A cysteine sat on a helix near the middle of the binding site, flanked by an arginine and small alanines, with acidic side chains farther along the surface. It belonged to the target, a DUF47 family protein from Gammaproteobacteria, which was paired with a 76-residue minibinder. All structures and outcomes described here came from model predictions, not from experiments.

Target sequence: MDRLFYSDLLRELVAVAENFSIDDSLREEVEEDFSSIEEVIDICGRRLNVDGVVKNVPEILKELAQANREGDRQKCLNSIAMLRCAIADIASAFSNAMDSMENLVVAIRDDE

Starting binder sequence: SRSIRDLMRDVFEGRSPEEASRLGIKLLKKLIARAKREGDRRRRHAVERILARVEFAAKEGLDPRELTAEAVAAAD

Folding the sequences together gives this model.
């Protein structure tokens, strides 16, 4: 999938907010939260240097595959825990976007 | 004022994983409250991600230092 569906979703949400003259602050929150989804996913794939330690999803996956080949239970556990943290970050970014979408729904519903 | 990395280092340094998690949660909740008051949504969400990792570490008996390092670096 070369284009992520949530880019099209964002574009339509912005169009709705403009059409119904929704407060700019709510539209901006939607834009920020959707931009954050891409940013968080990019960070998960990016090489980060923290006190001489490099951590990113591709490197952790490589470590997991190697640990599994070696039968190293503890290293598999640690790698999966770190990968779960990356997944949790992405899930949080989507949850934030859902919250801003709900705020938009409420604003449209209450705009009478 | 001090970076999130500096603050987390002070909280974690020289402490057991359990104490680090407890103090880390306390600090991170204060930072989230501050970010909310200042309307800094990006910082709020970044700190919330760190908090979730510390809470996961505490729940599962894992060391929060390793699980949070990437998120702390990304928040700066």
């Amino acid at each position: 999938m070369d284009r992520l569906f949530y880019s099209d979703l964002l574009r339509e949400l912005v169009a709705v907010a403009e059409n119904f003259s929704i407060d700019d602050s709510l539209r901006e929150e939607v834009e920020e939260d959707f931009s954050s989804i891409e940013e968080v996913i990019d960070i998960c794939g990016r090489r980060l240097n923290v006190d001489g330690v490099v951590k990113n999803v591709p490197e952790i996956l490589k470590e997991l595959a190697q640990a599994n080949r070696e039968g190293d239970r503890q290293k598999c556990l640690n790698s999966i825990a770190m990968l779960r943290c990356a997944i949790a970050d992405i899930a949080s970014a989507f949850s934030n976007a859902m919250d801003s979408m709900e705020n938009l729904v409420v604003a449209i519903r209450d705009d009478e | 004022s001090r970076s999130i990395r500096d603050l987390m280092r002070d909280v974690f340094e020289g402490r057991s994983p359990e104490e680090a998690s407890r103090l880390g949660i306390k600090l991170l909740k204060k930072l989230i409250a501050r970010a909310k008051r200042e309307g800094d949504r990006r910082r709020r969400h970044a700190v919330e991600r760190i908090l979730a990792r510390v809470e996961f570490a505490a729940k599962e008996g894992l060391d929060p230092r390793e699980l949070t390092a990437e998120a702390v670096a990304a928040a700066d």

The binder's third helix ran along the site: Arg41 faced the target's Glu29, Glu32 and Asp33, His45 met Asn96, Arg49 and Arg53 met Asp89, and Phe56 rested on Ala81 and Arg84. The binder's Arg53 and, from helix 4, Leu67 lay against the cysteine, Cys85.

Each variant was built on the best design so far, called the parent, and its changes were carried forward only if it became the new parent. All changes were in the binder.

## Variant 1: positions 56 and 70

The predicted consequence of p.Phe56Tyr with p.Glu70Ser was greatly strengthened binding. The binder's ring at 56 shifted from the target's Ala81 and Arg84 to Arg84 and Cys85, and its Arg49 gained contact with Ser92. Position 70, on helix 4, only grazed the target before and after. Tyrosine's hydroxyl may have suited the polar surroundings of Arg84, or shedding a charge may have helped beside an acidic target; neither change was tested alone. This variant became the parent.

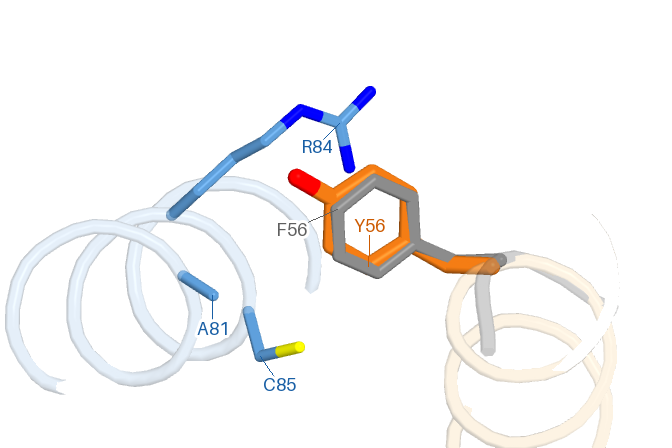
The p.Phe56Tyr change beside target Ala81, Arg84 and Cys85, with the old side chain gray, the new one orange and target residues blue. Throughout, dashed lines are the polar contacts of just the one model drawn; the discussion ignores those that don't recur across predictions.

## Variant 2: positions 45 and 49

With p.His45Asn and p.Arg49Thr, predicted binding trailed the parent's by a wide margin. His45 had hydrogen-bonded to the target's Asn96, and Arg49 had lain against its Asp89 and Ser92. The variant could not be placed reliably, perhaps because the shorter side chains no longer reached across.

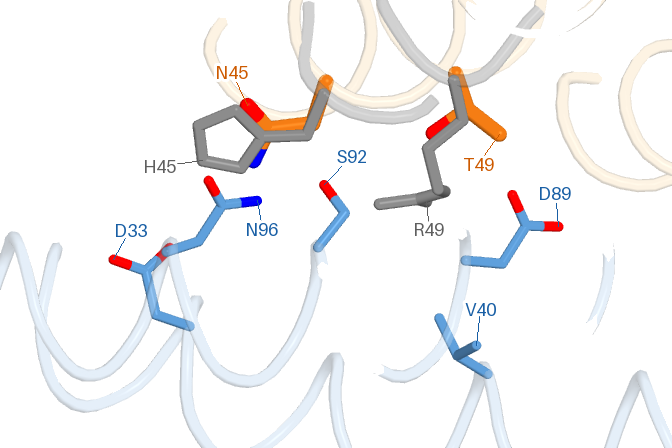
The p.Arg49Thr and p.His45Asn changes near target Asp89, Ser92 and Asn96.

## Variant 3: positions 45 and 56

Against the target, the variant carrying p.His45Leu and p.Tyr56Phe was predicted to perform far worse than the parent. No dependable binding mode emerged. Leucine could not supply the hydrogen bond to the target's Asn96, and phenylalanine removed the hydroxyl from the ring by its Arg84. Either loss could have mattered.

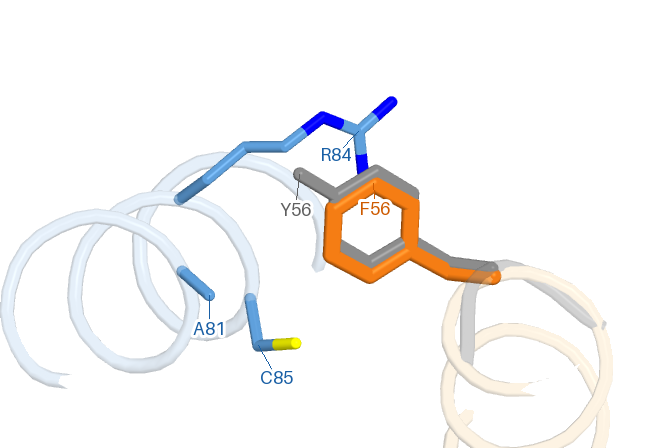
The p.Tyr56Phe change beside target Ala81, Arg84 and Cys85.

## Variant 4: positions 56 and 67

Under p.Tyr56Glu and p.Leu67Met, the modelled interface became much weaker. Both original residues had covered the target's Cys85, and the variant's placement was uncertain. Glutamate might in principle have paired with the target's Arg84, but it lacked a ring's flat surface, while methionine was more flexible than the leucine it replaced.

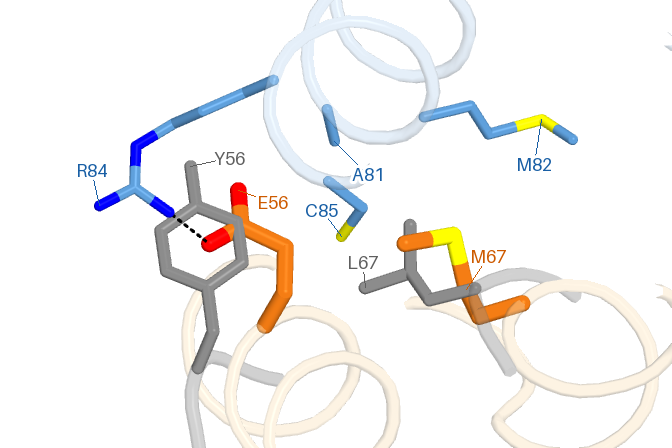
The p.Tyr56Glu and p.Leu67Met changes near target Ala81, Met82, Arg84 and Cys85.

## Variant 5: positions 56 and 66

The pair p.Tyr56Pro and p.Glu66Tyr was flagged for a possible large loss of predicted affinity. No trustworthy complex was obtained. Proline removed the ring from the target's Arg84 and Cys85 and may have distorted helix 3, since its backbone cannot donate a hydrogen bond. Tyrosine displaced a glutamate that had hydrogen-bonded to the target's Asn78.

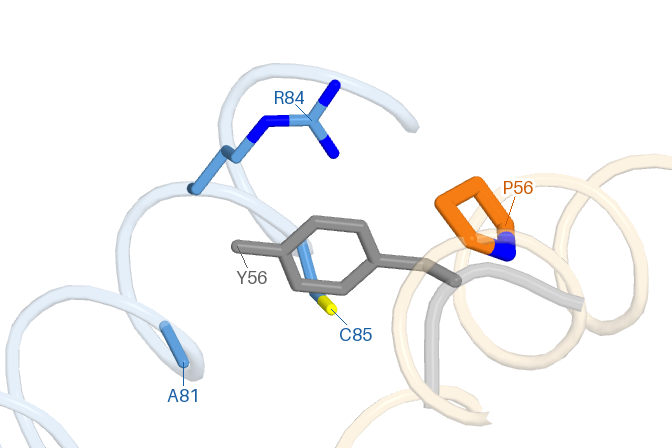
The p.Tyr56Pro change, laid onto the parent's pose, by target Ala81, Arg84 and Cys85.

## Variant 6: positions 45 and 56

Together, p.His45Lys and p.Tyr56Phe sharply weakened predicted binding. Lys45 still touched the target's Asn96 but traded the hydrogen bond for a salt bridge to Asp33. Phe56 lay against the target's Ala81, Arg84 and Cys85. These plausible contacts did not explain the decline, and showed that a new salt bridge need not mean a better design.

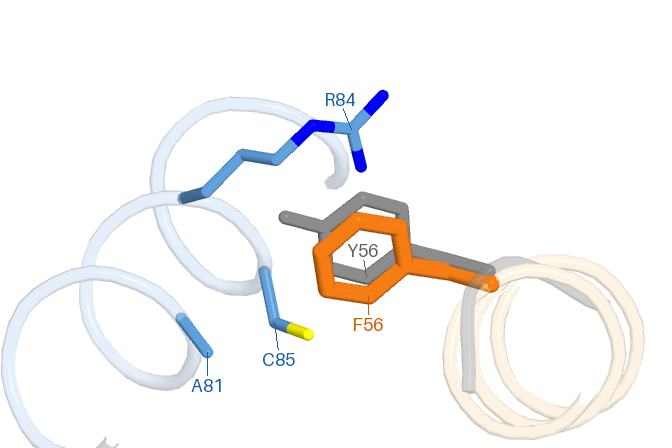
The p.Tyr56Phe change next to target Ala81, Arg84 and Cys85.

## Variant 7: positions 66 and 69

With p.Glu66Phe and p.Ala69Thr, expected binding fell short of the parent's. Phe66 rested on the target's Asn78 and Met82 but could not keep the hydrogen bond to Asn78, a possible cause. Thr69 merely brushed the target's Val54, as alanine had, and the binder's Tyr56 lost contact with Cys85.

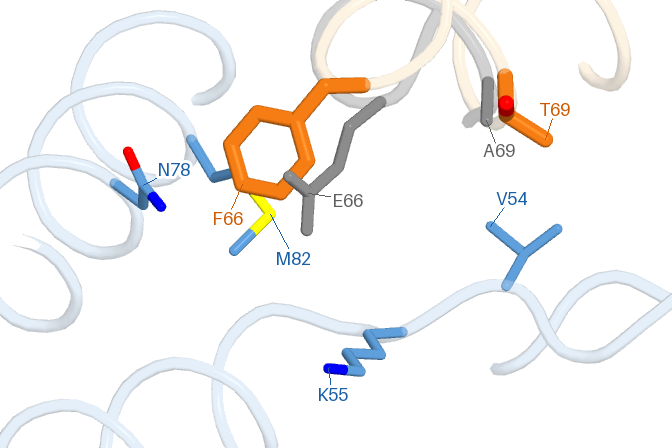
The p.Glu66Phe and p.Ala69Thr changes near target Val54, Lys55, Asn78 and Met82.

## Variant 8: positions 41 and 56

The variant with p.Arg41Tyr and p.Tyr56Asp fared far worse than the parent in the prediction, and had no convincing position on the target. Arg41 had formed salt bridges with the target's Glu29, Glu32 and Asp33, which neutral tyrosine could not do. Aspartate also stripped the ring from position 56, so both ends of the contact stripe were altered.

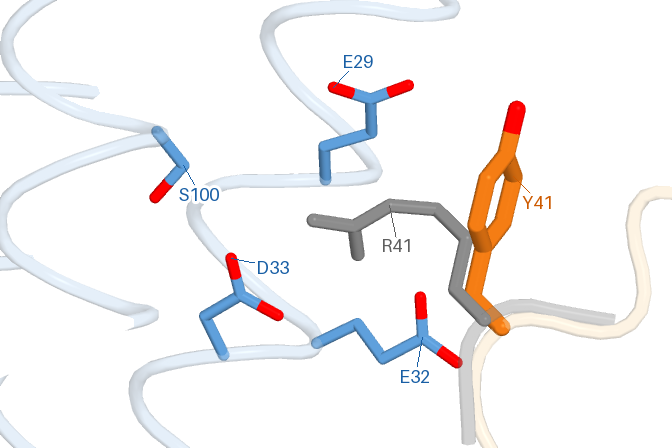
The p.Arg41Tyr change, laid onto the parent's pose, by target Glu29, Glu32 and Asp33.

## Variant 9: positions 56 and 70

Under p.Tyr56Gly and p.Ser70Thr, the computed interface weakened greatly, and its geometry was unresolved. Glycine left no side chain to cover the target's Arg84 and Cys85, and tends to loosen helices. It seemed the likelier cause, since Ser70 had only skimmed the target's Leu48, Val54 and Lys55.

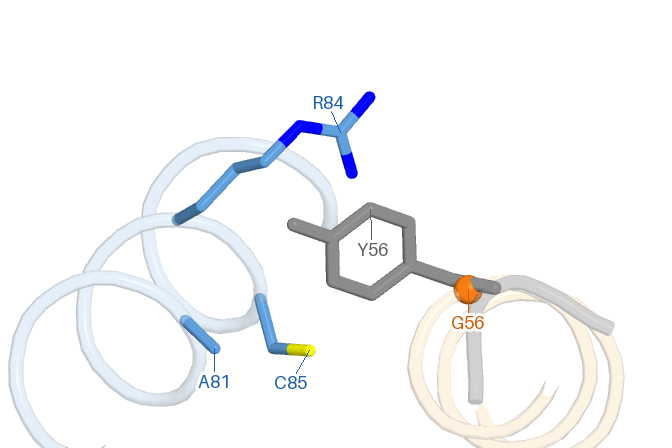
The p.Tyr56Gly change, laid onto the parent's pose, by target Ala81, Arg84 and Cys85.

## Variant 10: positions 9 and 45

For p.Arg9Ala with p.His45Tyr, the prediction suggested little or no effect on affinity. Ala9, on helix 1, gave up a faint contact with the target's Asp51. Tyr45 stayed against the target's Asn96 and hydrogen-bonded to Asp33 instead, suggesting that another polar ring could stand in for histidine. The binder's Arg41 and Ala69 gained packing on Glu32 and Val53, respectively, while Arg49 left Ser92. The parent was kept.

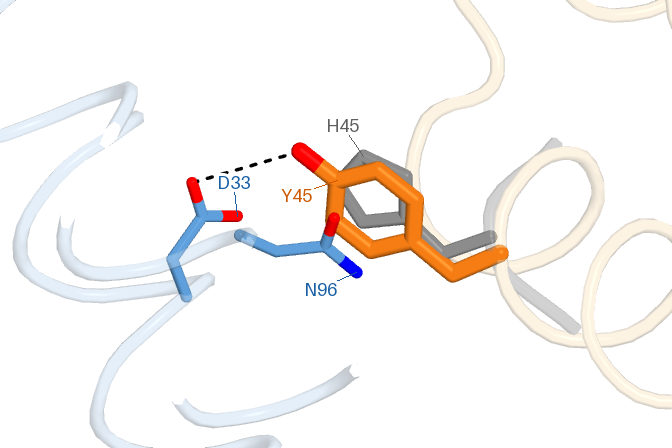
The p.His45Tyr change beside target Asp33 and Asn96.

## Variant 11: positions 41 and 49

The modelled consequence of p.Arg41Asn with p.Arg49Leu was much weaker binding, without a reliable docked arrangement. One arginine had faced the target's Glu29, Glu32 and Asp33, the other its Asp89 and Ser92. Removing two long, positive side chains probably left this acidic surface poorly matched.

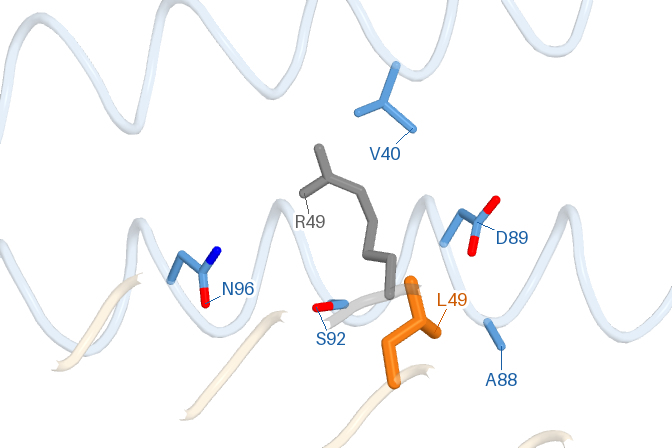
The p.Arg49Leu change near target Asp89, Ser92 and Asn96.

## Variant 12: positions 50 and 53

With p.Ile50Leu and p.Arg53Asn, predicted binding resembled the parent's. Position 50 made no lasting target contact with either residue. Asn53 stayed against the target's Cys85 and replaced the salt bridge to Asp89 with a hydrogen bond, while the binder's Arg9 gained packing and a salt bridge at Asp51. A charge at 53 thus appeared dispensable, but the parent remained.

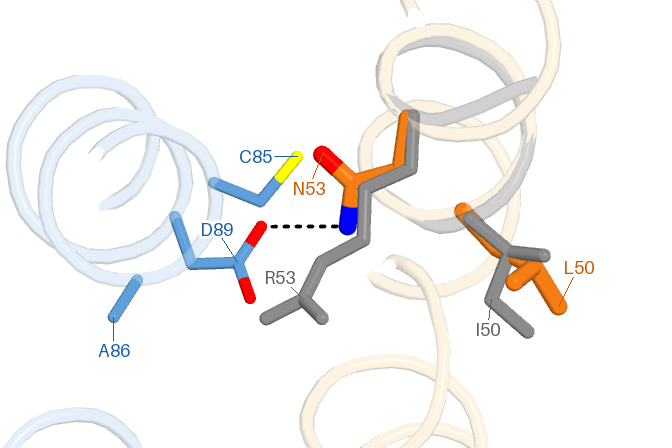
The p.Arg53Asn and p.Ile50Leu changes near target Cys85, Ala86 and Asp89.

## Variant 13: positions 49 and 66

The variant bearing p.Arg49Tyr and p.Glu66Arg was predicted to perform far below the parent, and could not be positioned with confidence. Tyrosine removed a positive charge beside the target's Asp89, while arginine reversed the charge of the binder residue bonded to Asn78. Their separate costs were unknown.

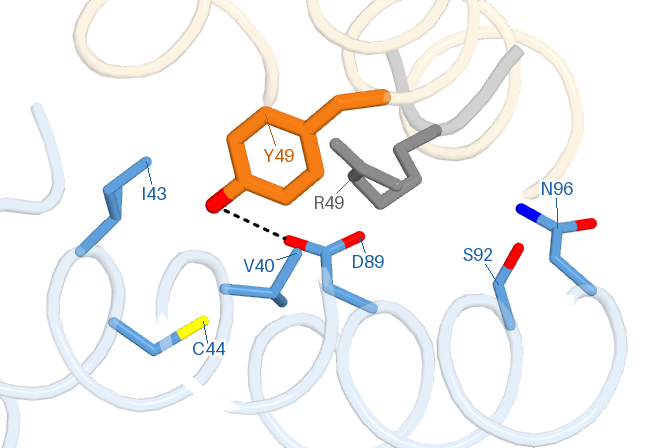
The p.Arg49Tyr change near target Asp89, Ser92 and Asn96.

## Variant 14: positions 42 and 74

Under p.Arg42Asp and p.Ala74Ile, the predicted interface became far weaker, with no settled binding mode. Arg42 had touched the target's Glu32 and formed a salt bridge with Glu39, so aspartate probably brought repulsion. Ala74 already sat against the target's Ile43, where a bulkier residue may not have fitted.

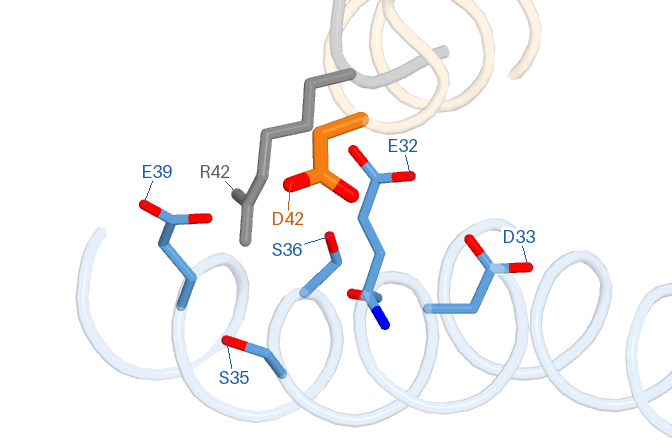
The p.Arg42Asp change, laid onto the parent's pose, by target Glu32, Asp33 and Glu39.

## Variant 15: positions 53 and 56

The pair p.Arg53Lys and p.Tyr56Asp was flagged for a possible steep drop in computed affinity, and its placement was unreliable. Lysine preserved the charge that had faced the target's Asp89. Suspicion therefore fell mainly on aspartate, which removed the ring from Arg84 and Cys85, as in variant 8.

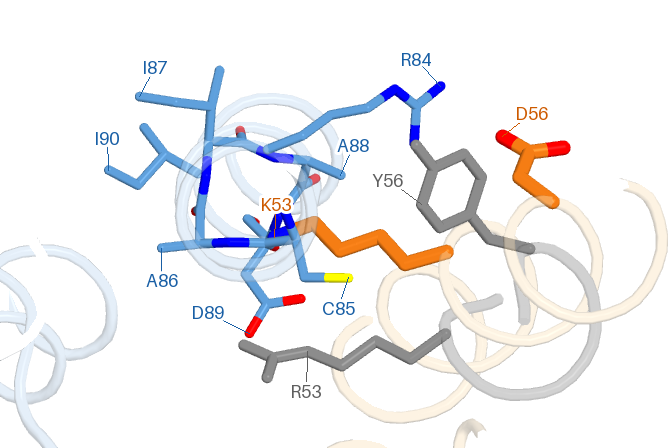
The p.Tyr56Asp and p.Arg53Lys changes, laid onto the parent's pose, by target Arg84, Cys85 and Asp89.

## Variant 16: positions 9 and 41

Combining p.Arg9Ser and p.Arg41Asn greatly weakened predicted binding. Ser9 had no stable target contact. Asn41 only grazed the target's Glu29 and Glu32, and the salt bridges were gone, although the binder's His45 gained a hydrogen bond to Asp33. Because variant 10 had tolerated losing Arg9, position 41 was the more probable cause.

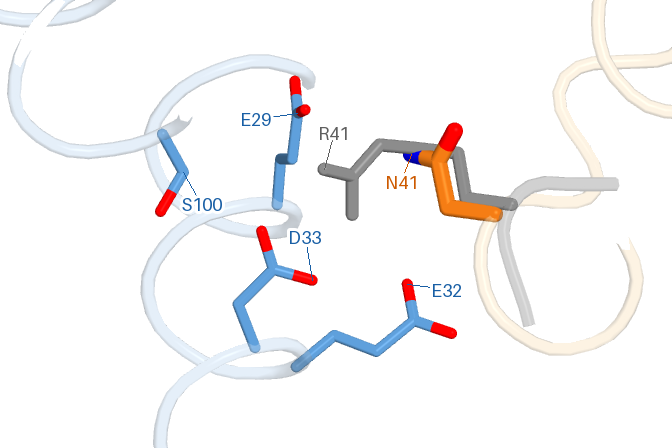
The p.Arg41Asn change beside target Glu29, Glu32 and Asp33.

## Variant 17: positions 13 and 53

With p.Glu13Gly and p.Arg53Asn, predicted binding surpassed the parent's. Asn53 again lay on the target's Cys85 and hydrogen-bonded to Asp89. The binder's Arg9 gained packing and a salt bridge at Asp51, its Ala69 reached Val53, and its Tyr56 left Cys85.

Position 13, in a loop, made no lasting target contact before or after. Since Asn53 had brought no gain in variant 12, glycine may have helped indirectly, by easing the loop or removing a negative charge, though the contacts could not establish this. This variant became the parent.

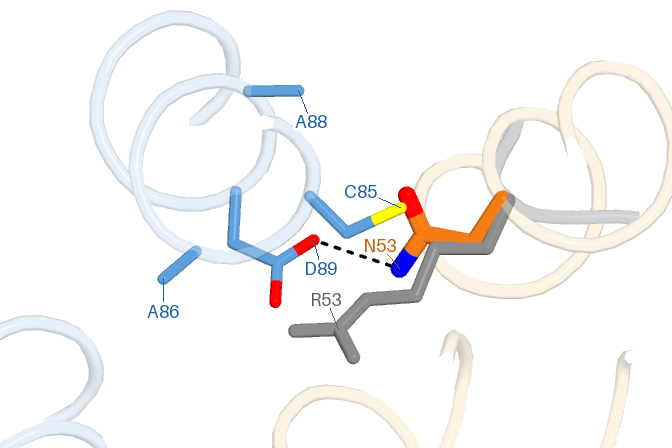
The p.Arg53Asn change beside target Cys85, Ala86, Ala88 and Asp89.

## Variant 18: positions 41 and 71

The variant with p.Arg41Phe and p.Ala71Glu was predicted to do far worse than its parent, and yielded no credible complex. Phenylalanine offered no charge to the target's Glu29, Glu32 and Asp33. Ala71 had lain just within reach of the target's Asp89, so glutamate there may have added repulsion.

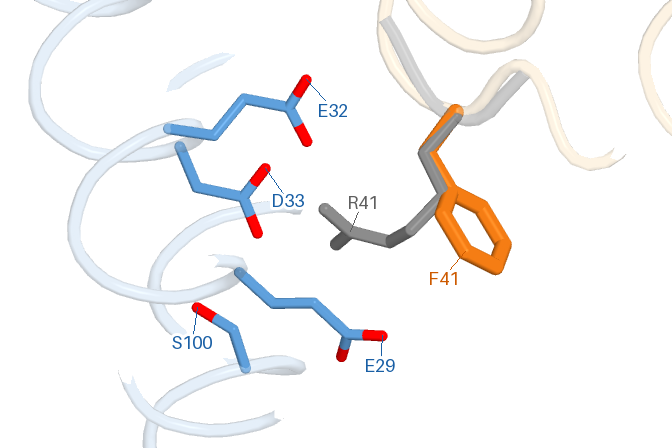
The p.Arg41Phe change, laid onto the parent's pose, by target Glu29, Glu32 and Asp33.

## What the predictions favored

Variant 17 was the best design overall, carrying p.Glu13Gly, p.Arg53Asn, p.Phe56Tyr and p.Glu70Ser. It was predicted to bind far better than the starting design, with a confidently modelled interface.

Final binder sequence: SRSIRDLMRDVFGGRSPEEASRLGIKLLKKLIARAKREGDRRRRHAVERILANVEYAAKEGLDPRELTASAVAAAD

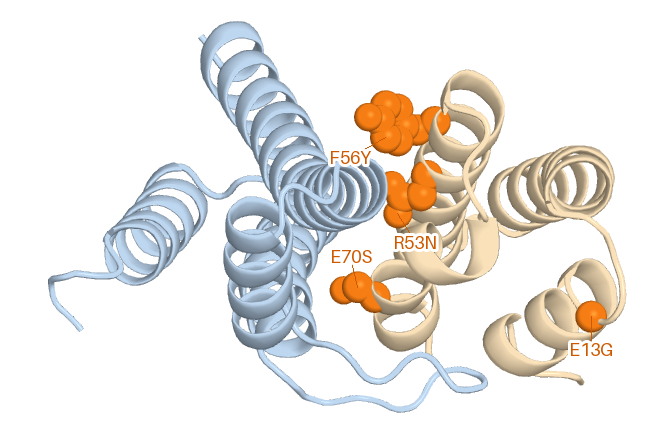
The final complex, with the target pale blue, the binder pale orange and side chains differing from the start as orange spheres.

Because changes came in pairs, preferences at single positions remained inferences. The predictions favored long, positive side chains opposite the target's acids: binder Arg41 at Glu29, Glu32 and Asp33, Arg42 at Glu39, and Arg49 at Asp89 and Ser92. Binder position 45 suited a polar ring, histidine or tyrosine, against the target's Asn96. At position 53, neutral asparagine sufficed to touch Cys85 and bond to Asp89.

At binder position 56, the predictions favored tyrosine against the target's Ala81 and Arg84; every variant replacing it fared far worse. On helix 4, they favored keeping Glu66 bonded to the target's Asn78 and Leu67 over Ala81, Met82 and Cys85. Small nonpolar residues completed the contact, with binder Ala69 and Val72 on the target's Val50 loop and Ala74 on Ile43.

The predictions argued against removing the arginines at binder positions 41, 42 and 49, giving up the ring at 45 or 56, and placing new acidic side chains opposite the target's own.